# Mutations in a minibinder against a DUF4825 protein

The target is a DUF4825 domain-containing protein from Bacillaceae.

Target sequence: MNKQFIFPILLFVFLLSACTSEDELSGQTFDVAYIPGPVSQEDFDNPNRYDSIMTLEFLDGKVITNSIDYKKGTYELIDDELIVHFESDNEYLKIEFKVNESDKDFSKYSATIHNAEYEITDTEQISRFKNLTNRLIKDMPIEFLREESL

Starting binder: SRRVSVARIMNIPGKRFVRNLKKVIPDEEIAKIFDDEDGELSEDLLEEVFKDVKEMFEEKLKKADGKERAYVEYNILFMSILLKNLDKFFENN

Modelled complex:
């Protein structure tokens, strides 16, 4: 009797695990960066010439950025759309990246900033996100630089 | 027209922008942009420079392929973004 009940439980656990999507981002850290134009061909191919907008550390649906010095956010990757969402009691920031496989070995994605949404409730409080949002320009071409590309 | 420091254009240090520009346009055009002043430019001159650089890369695109095409397209896109956001260099916040 107990052995027959244990088998359905193990099968159910297996099915839950099989429904979990593999995540190509989890366990990785990227430097989201762009290279200021105009740029020479040599600089375009040089990872040391890129300027950081923010860092993103991905783990199992959660994302951390040290650029804001703030609590964890969430992310979702559906097809070629990567959505990153940060929220606090006072502020809300959502960034939508359109991503493609990068031709550069030092980068995971070549991407553009498709959209960035920012809201603040109490403008008299110190903003954590506002300086970052000034660097989030629609259609801006960016790269997700691999941490190990040092 | 308002004047803006090149030093802070799109979060780009001014010396880096000038160095980058010198790599992609002729020296005689550089001399027109920075003719004896304190390194500040009017909005109209910035717009003209951005348009001229964009047009130069658009001409290069006609013959570009492979890796050169990606590099040329990147510069066209970046200059377009600078042109679309030109007013942000002159607004007071």
């Amino acid at each position: 009797m107990n052995k027959q009940f244990i088998f359905p439980i193990l099968l159910f656990v297996f099915l839950l695990s099989a429904c979990t999507s593999e995540d190509e981002l989890s366990g990785q850290t990227f430097d989201v960066a762009y290279i200021p134009g105009p740029v020479s061909q040599e600089d375009f191919d040089n990872p040391n010439r890129y300027d950081s907008i923010m860092t993103l550390e991905f783990l199992d649906g959660k994302v951390i950025t040290n650029s804001i010095d703030y609590k964890k956010g969430t992310y979702e990757l559906i097809d070629d759309e990567l959505i990153v969402h940060f929220e606090s009691d006072n502020e809300y920031l959502k960034i939508e990246f359109k991503v493609n496989e990068s031709d550069k070995d030092f980068s995971k994605y070549s991407a553009t900033i498709h959209n960035a949404e920012y809201e603040i409730t109490d403008t008299e409080q110190i903003s954590r996100f506002k300086n970052l949002t000034n660097r989030l320009i629609k259609d801006m071409p960016i790269e997700f630089l691999r941490e190990e590309s040092l | 027209s308002r004047r803006v420091s090149v030093a802070r254009i799109m979060n780009i240090p001014g010396k880096r922008f000038v160095r980058n520009l010198k790599k992609v346009i002729p020296d005689e055009e550089i001399a027109k942009i920075f003719d004896d002043e304190d390194g500040e430019l009017s909005e109209d001159l910035l717009e003209e420079v951005f348009k001229d650089v964009k047009e130069m890369f658009e001409e290069k695109l006609k013959k570009a392929d492979g890796k050169e095409r990606a590099y040329v397209e990147y510069n066209i896109l970046f200059m377009s973004i600078l042109l679309k956001n030109l007013d942000k260099f002159f607004e007071n916040n």

All structures described here, and every gain, loss or tie in binding, are computed rather than measured.

## Asparagine 11 to aspartate and isoleucine 12 to glutamine

In simulations of the complex, this candidate binds about as favorably as the starting binder. Both mutations lie in the binder's first helix. Position 11 only grazes the target with either side chain, and Gln12 rests against target Pro36 as isoleucine does, which may explain the tie. Neither mutation is kept.

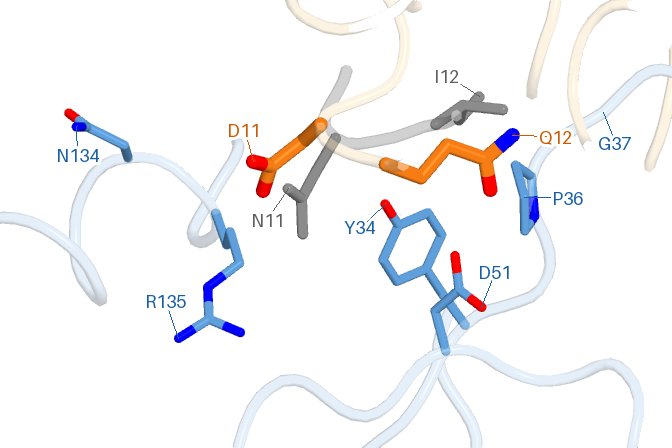
Asparagine 11 to aspartate and isoleucine 12 to glutamine near target Pro36 and Arg135, with old side chains gray, new ones orange and target residues blue. Only one of the repeated predictions is pictured each time, with dashes for its possible hydrogen bonds; the text counts only contacts that most of the models share.

## Methionine 79 to leucine and isoleucine 81 to valine

The predicted verdict on this pair is improved binding. In the binder's fifth helix, Leu79 preserves methionine's contact with target Pro38. Ile81 only skims the target, whereas Val81 settles against target Ile137, Asp139 and Met140. The smaller side chain may allow a closer fit, although its effect is not isolated. Both mutations are carried forward.

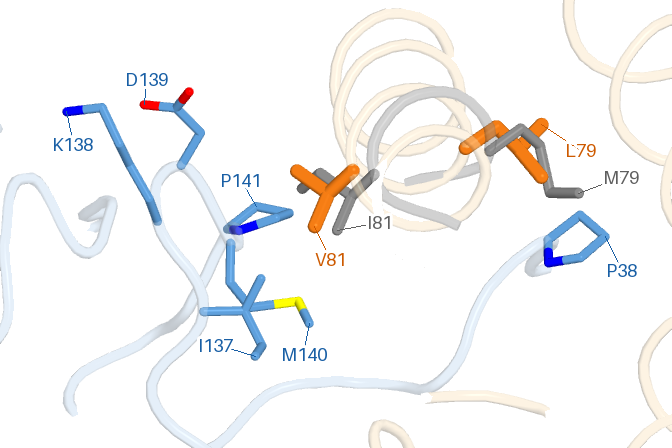
Methionine 79 to leucine and isoleucine 81 to valine, with target Pro38, Ile137, Asp139 and Met140.

## Proline 13 to isoleucine

This mutation raises the predicted affinity. Pro13, in the first helix, has no lasting contact with the target, but the Ile13 backbone hydrogen-bonds to target Tyr34. Replacing proline frees a backbone NH and relaxes a conformational constraint, either of which could help. The binder also shifts, bringing its Ile12 against target Ile137 and letting its Lys15 backbone bond to target Asp51. Ile13 is retained.

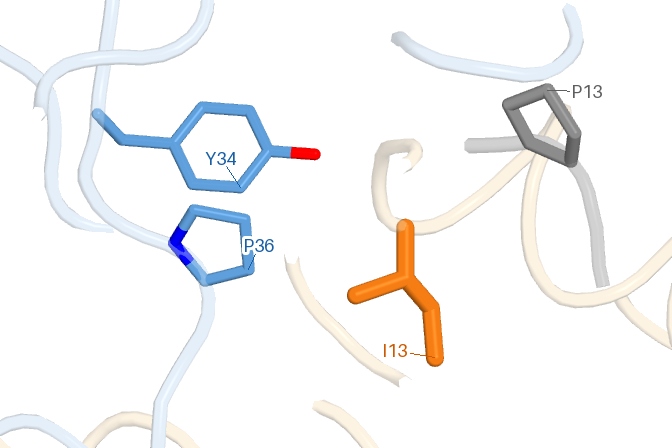
Proline 13 to isoleucine beside target Tyr34 and Pro36, with the old binder overlaid on the new pose.

## Arginine 8 to tryptophan, glycine 14 to asparagine and tyrosine 71 to leucine

These mutations presumably make the binder inferior to the best design so far. Leu71, in the fifth helix, keeps tyrosine's contacts with target Ser40, Gln41 and Phe44. Trp8 and Asn14 offer the target little, and the nearby backbone hydrogen bonds of binder Ile13 and Lys15 disappear. Losing a flexible loop glycine may disturb this segment. The candidate is dropped.

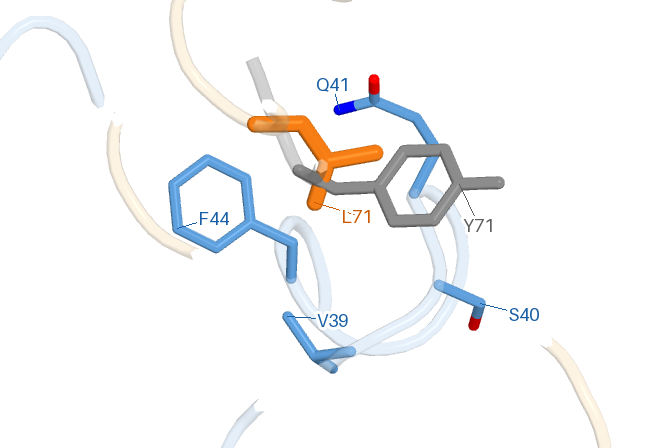
Tyrosine 71 to leucine, with target Val39, Ser40, Gln41 and Phe44.

## Isoleucine 12 to glutamate, arginine 16 to leucine and asparagine 85 to threonine

Here the mutations sharply lower predicted binding and are discarded. Binder Ile12 lies against target Asn134 and Ile137, Arg16 against target Pro36 and Arg49, and Asn85 hydrogen-bonds to the backbone of target Lys138. None of the replacements holds a contact, and the pose moves. With attachments lost from three helices at once, no single mutation can be blamed.

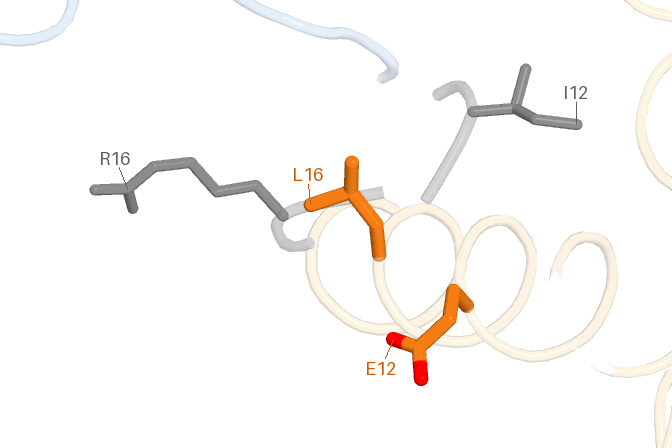
Arginine 16 to leucine and isoleucine 12 to glutamate, with the old binder overlaid on the new pose and no target residue near enough to show.

## Isoleucine 13 to glutamate, phenylalanine 17 to tryptophan and asparagine 75 to tyrosine

This variant is predicted to perform far worse than the best design so far and is rejected. It cannot be placed reliably on the target, so its contacts are unknown. Binder Phe17 normally touches target Gly37, while Asn75 hydrogen-bonds to the backbone of target Val39. Larger rings could crowd this loop, and the new charge at position 13 may also contribute.

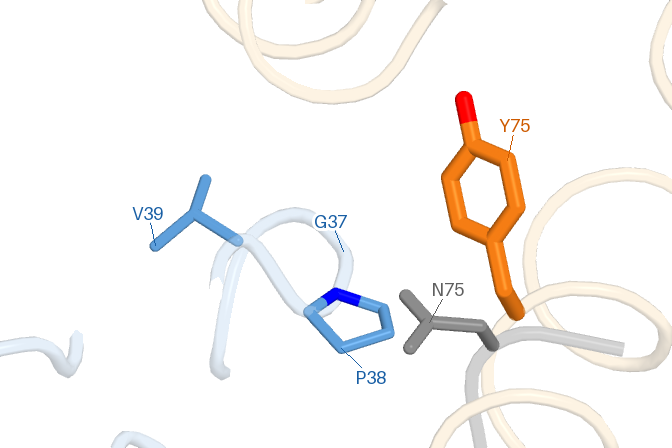
Asparagine 75 to tyrosine, with target Gly37, Pro38 and Val39.

## Phenylalanine 17 to isoleucine, glutamate 68 to valine and lysine 88 to serine

In simulations, this candidate binds far less favorably than the best design so far. Ile17, in the second helix, scarcely reaches target Gly37, where the phenylalanine ring rests. Ser88 loses lysine's hydrogen bond to the backbone of target Thr133 and its contact with Asn134. Position 68 stays marginal. Shortening residues 17 and 88 plausibly costs reach, and the mutations are not kept.

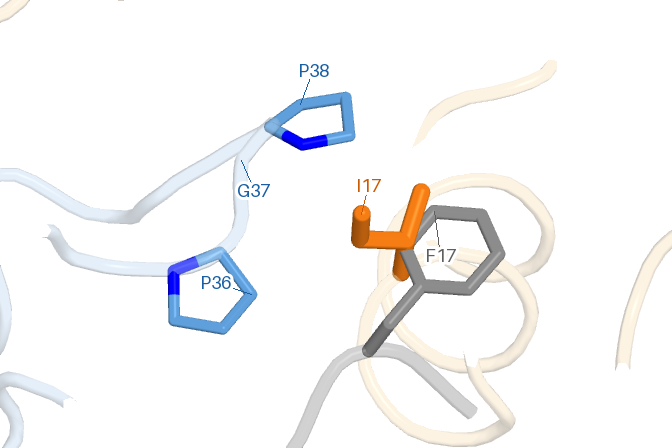
Phenylalanine 17 to isoleucine, with target Pro36, Gly37 and Pro38.

## Asparagine 11 to alanine, alanine 70 to isoleucine and lysine 84 to asparagine

The computed verdict on this set is essentially unchanged binding. Binder position 11 remains peripheral, and position 84 stays clear of the target. Ile70, in the fifth helix, meets target Phe44 more fully than alanine does, but the added hydrophobic contact brings no net benefit in this combination. The best design so far stands.

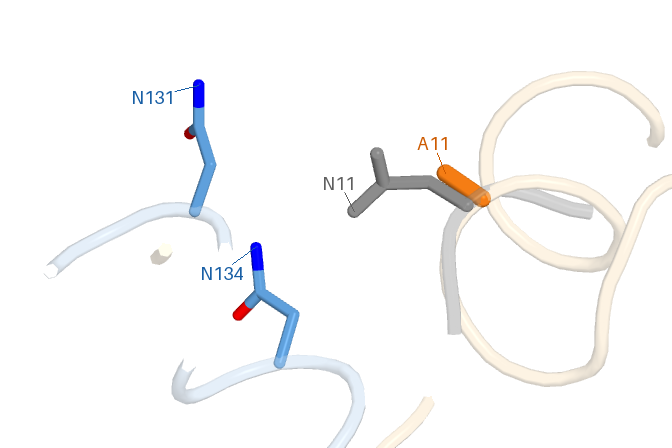
Asparagine 11 to alanine, with target Asn131 and Asn134.

## Isoleucine 12 to arginine and asparagine 93 to tyrosine

These mutations greatly lower the predicted affinity and are dropped. The binder's last residue has no persistent contact in either form. Arg12 gives up isoleucine's contacts with target Asn134 and Ile137, and the backbone hydrogen bonds of binder Ile13 and Lys15 vanish. As with glutamate, a charged side chain seems ill suited beside the nonpolar target Ile137, though neither is tested alone.

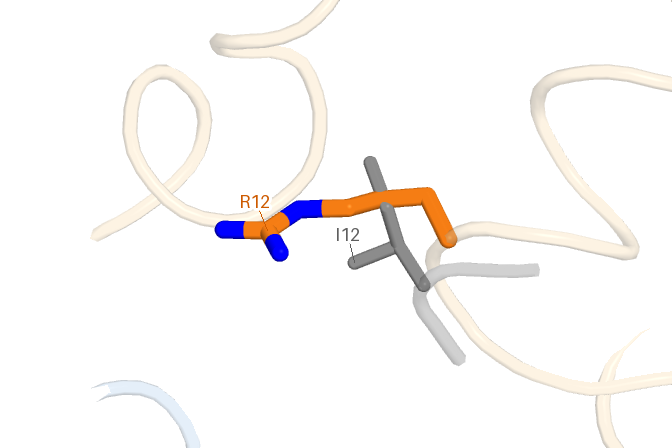
Isoleucine 12 to arginine, with the old binder overlaid on the new pose and no target residue near enough to show.

## Lysine 32 to serine, glycine 66 to proline and leucine 79 to methionine

These mutations presumably make the binder superior to the best design so far. None of the three positions consistently touches the target before or after, so direct contacts do not explain the gain. Elsewhere, binder Ile13 meets target Ile137, and Arg16 gains a salt bridge to target Asp51 and a hydrogen bond to the Arg49 backbone. Pro66 might stiffen the start of the fifth helix. All three are carried forward, restoring the original Met79.

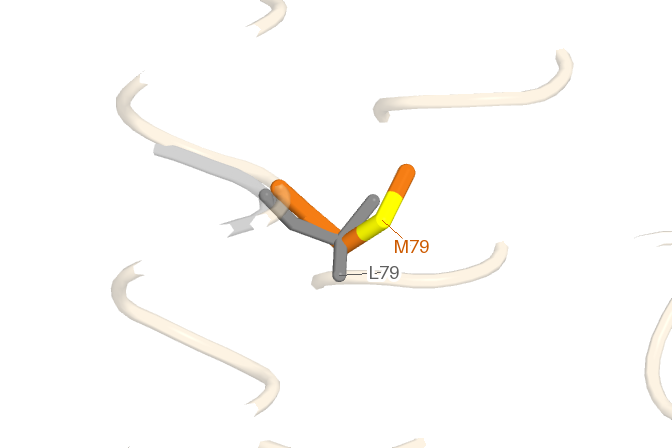
Leucine 79 to methionine, with no target residue near enough to show.

## Arginine 16 to lysine and tyrosine 71 to arginine

Here the pair keeps predicted binding about steady. Binder Lys16 preserves the salt bridge to target Asp51 but loses arginine's contacts with target Arg49. Arg71 covers the same target residues as tyrosine and adds hydrogen bonds to Gln41 and the Val39 backbone. Either both mutations are tolerated or their effects cancel. Neither is adopted.

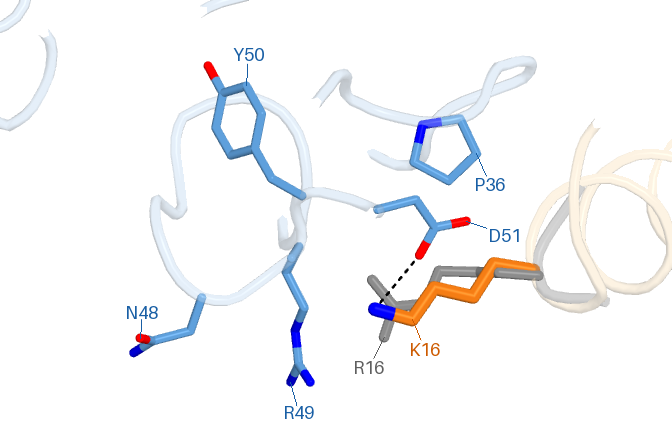
Arginine 16 to lysine, with target Pro36, Arg49 and Asp51.

## Tyrosine 71 to serine

This variant is expected to perform on par with the best design so far. Binder Ser71 loses contact with target Ser40, still touches Gln41 and Phe44, and hydrogen-bonds to Gln41. These polar interactions may compensate for the missing ring, which appears dispensable. Tyr71 stays.

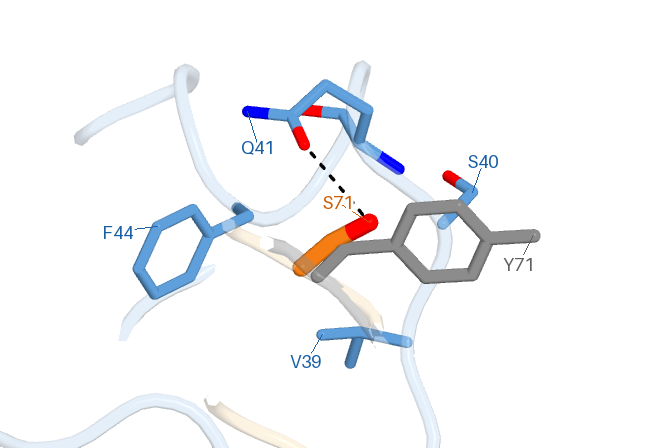
Tyrosine 71 to serine, with target Val39, Ser40, Gln41 and Phe44.

## Leucine 77 to isoleucine

In simulations, this variant binds about as favorably as the best design so far. Leu77, in the binder's fifth helix, leans on target Pro141, while isoleucine, which branches nearer the backbone, only brushes it. That contact seems to contribute little. Leu77 stays.

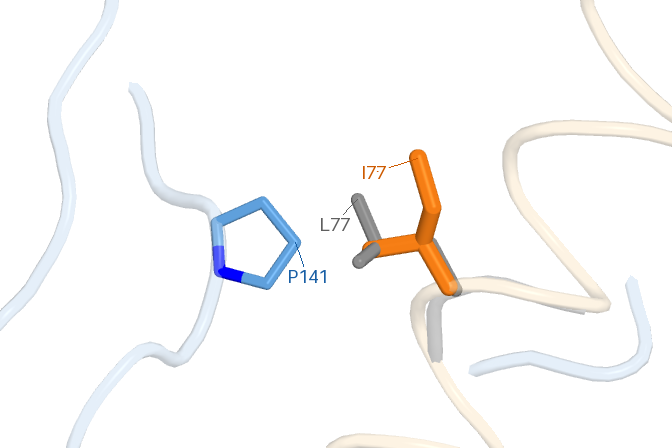
Leucine 77 to isoleucine, with target Pro141.

## Isoleucine 13 to tryptophan and asparagine 75 to phenylalanine

The predicted verdict on this pair is greatly reduced binding. Binder Trp13 keeps isoleucine's interactions and also reaches target Met140. Phe75 lies against target Gly37 and Pro38 but cannot form asparagine's hydrogen bond to the Val39 backbone, and binder Leu21 loses Pro38. Position 75 is the likelier cause, although the bulky tryptophan is not excluded. Both mutations are rejected.

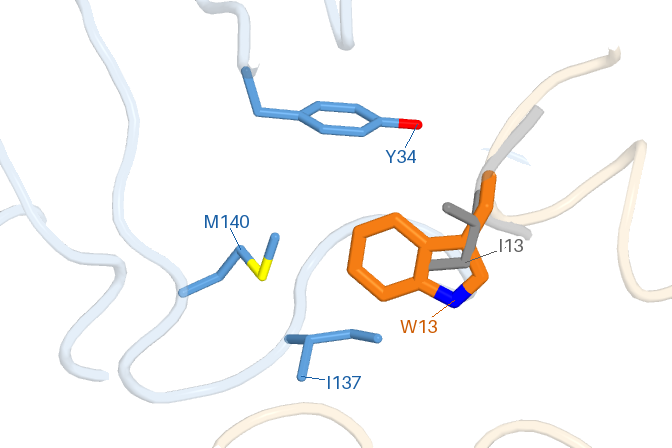
Isoleucine 13 to tryptophan, with target Tyr34, Ile137 and Met140.

## Leucine 21 to glutamine and glutamate 68 to tyrosine

These mutations lower the predicted affinity by a large margin and are discarded. Leu21, in the binder's second helix, helps enclose target Pro38, and polar glutamine loses that contact. Tyr68 gains contact with target Gln41, but the pose shifts and binder Ile12 and Ile13 leave target Ile137. A weakened hydrophobic pocket around the proline could account for this.

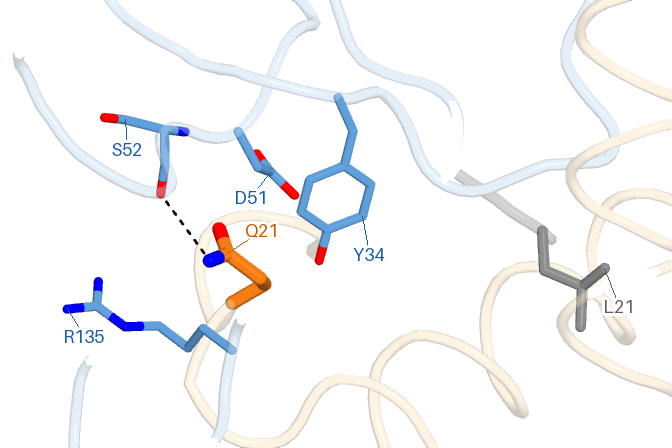
Leucine 21 to glutamine, with target Tyr34, Asp51, Ser52 and Arg135, and the old binder overlaid on the new pose.

## Alanine 70 to valine, leucine 82 to phenylalanine and asparagine 85 to leucine

This fifth-helix set presumably leaves the binder far inferior to the best design so far. Val70 keeps alanine's contact with target Phe44 and adds Asp103, while position 82 remains marginal to the interface. Leu85 still touches target Ile137 but cannot hydrogen-bond to the Lys138 backbone, and binder Lys88 loses its bond to target Thr133. These polar losses may underlie the decline. The candidate is dropped.

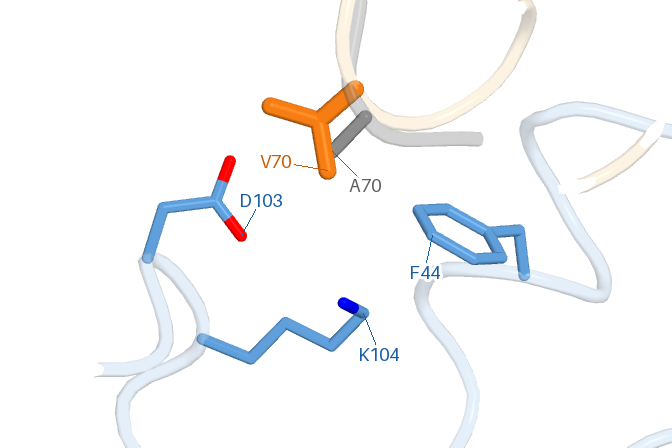
Alanine 70 to valine, with target Phe44, Asp103 and Lys104, and the old binder overlaid on the new pose.

## The overall best design

The best design differs from the start by proline 13 to isoleucine, lysine 32 to serine, glycine 66 to proline and isoleucine 81 to valine. Its interface is modelled with confidence, and it is predicted to bind far better than the starting binder.

Final binder: SRRVSVARIMNIIGKRFVRNLKKVIPDEEIASIFDDEDGELSEDLLEEVFKDVKEMFEEKLKKADPKERAYVEYNILFMSVLLKNLDKFFENN

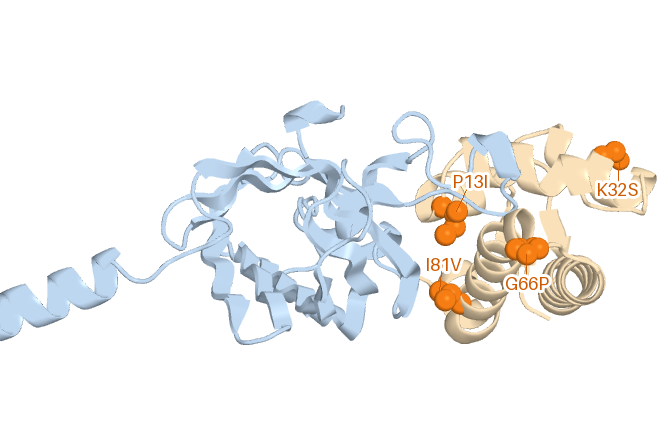
The whole final complex, with the target pale blue, the binder pale orange and side chains that differ from the start as orange spheres.

## What the target wants from a binder

The predictions favor a hydrophobic cradle for the target's Pro36–Gly37–Pro38 loop, supplied by binder Phe17, Leu21, Val24, Val53, Phe57 and Phe78. Beside it, binder Ile12 and Ile13 cover target Ile137, and compact Val81 meets target Asp139 and Met140. Replacing proline with isoleucine at position 13 is the only improvement traced to a single mutation.

They also favor side chains that hydrogen-bond to the target's backbone: binder Asn20 to Pro36, Tyr74 to Ile35, Asn75 to Val39, Asn85 to Lys138 and Lys88 to Thr133. A positive residue at binder position 16 pairs with target Asp51. Binder positions 11, 71 and 77 appear tolerant.

The predictions argue against charge at binder position 12, a smaller side chain at 17, a polar one at 21, aromatic rings at 75 and removal of the hydrogen-bonding groups at 85 and 88. Each of these appears only alongside other mutations, so the individual penalties remain inferences.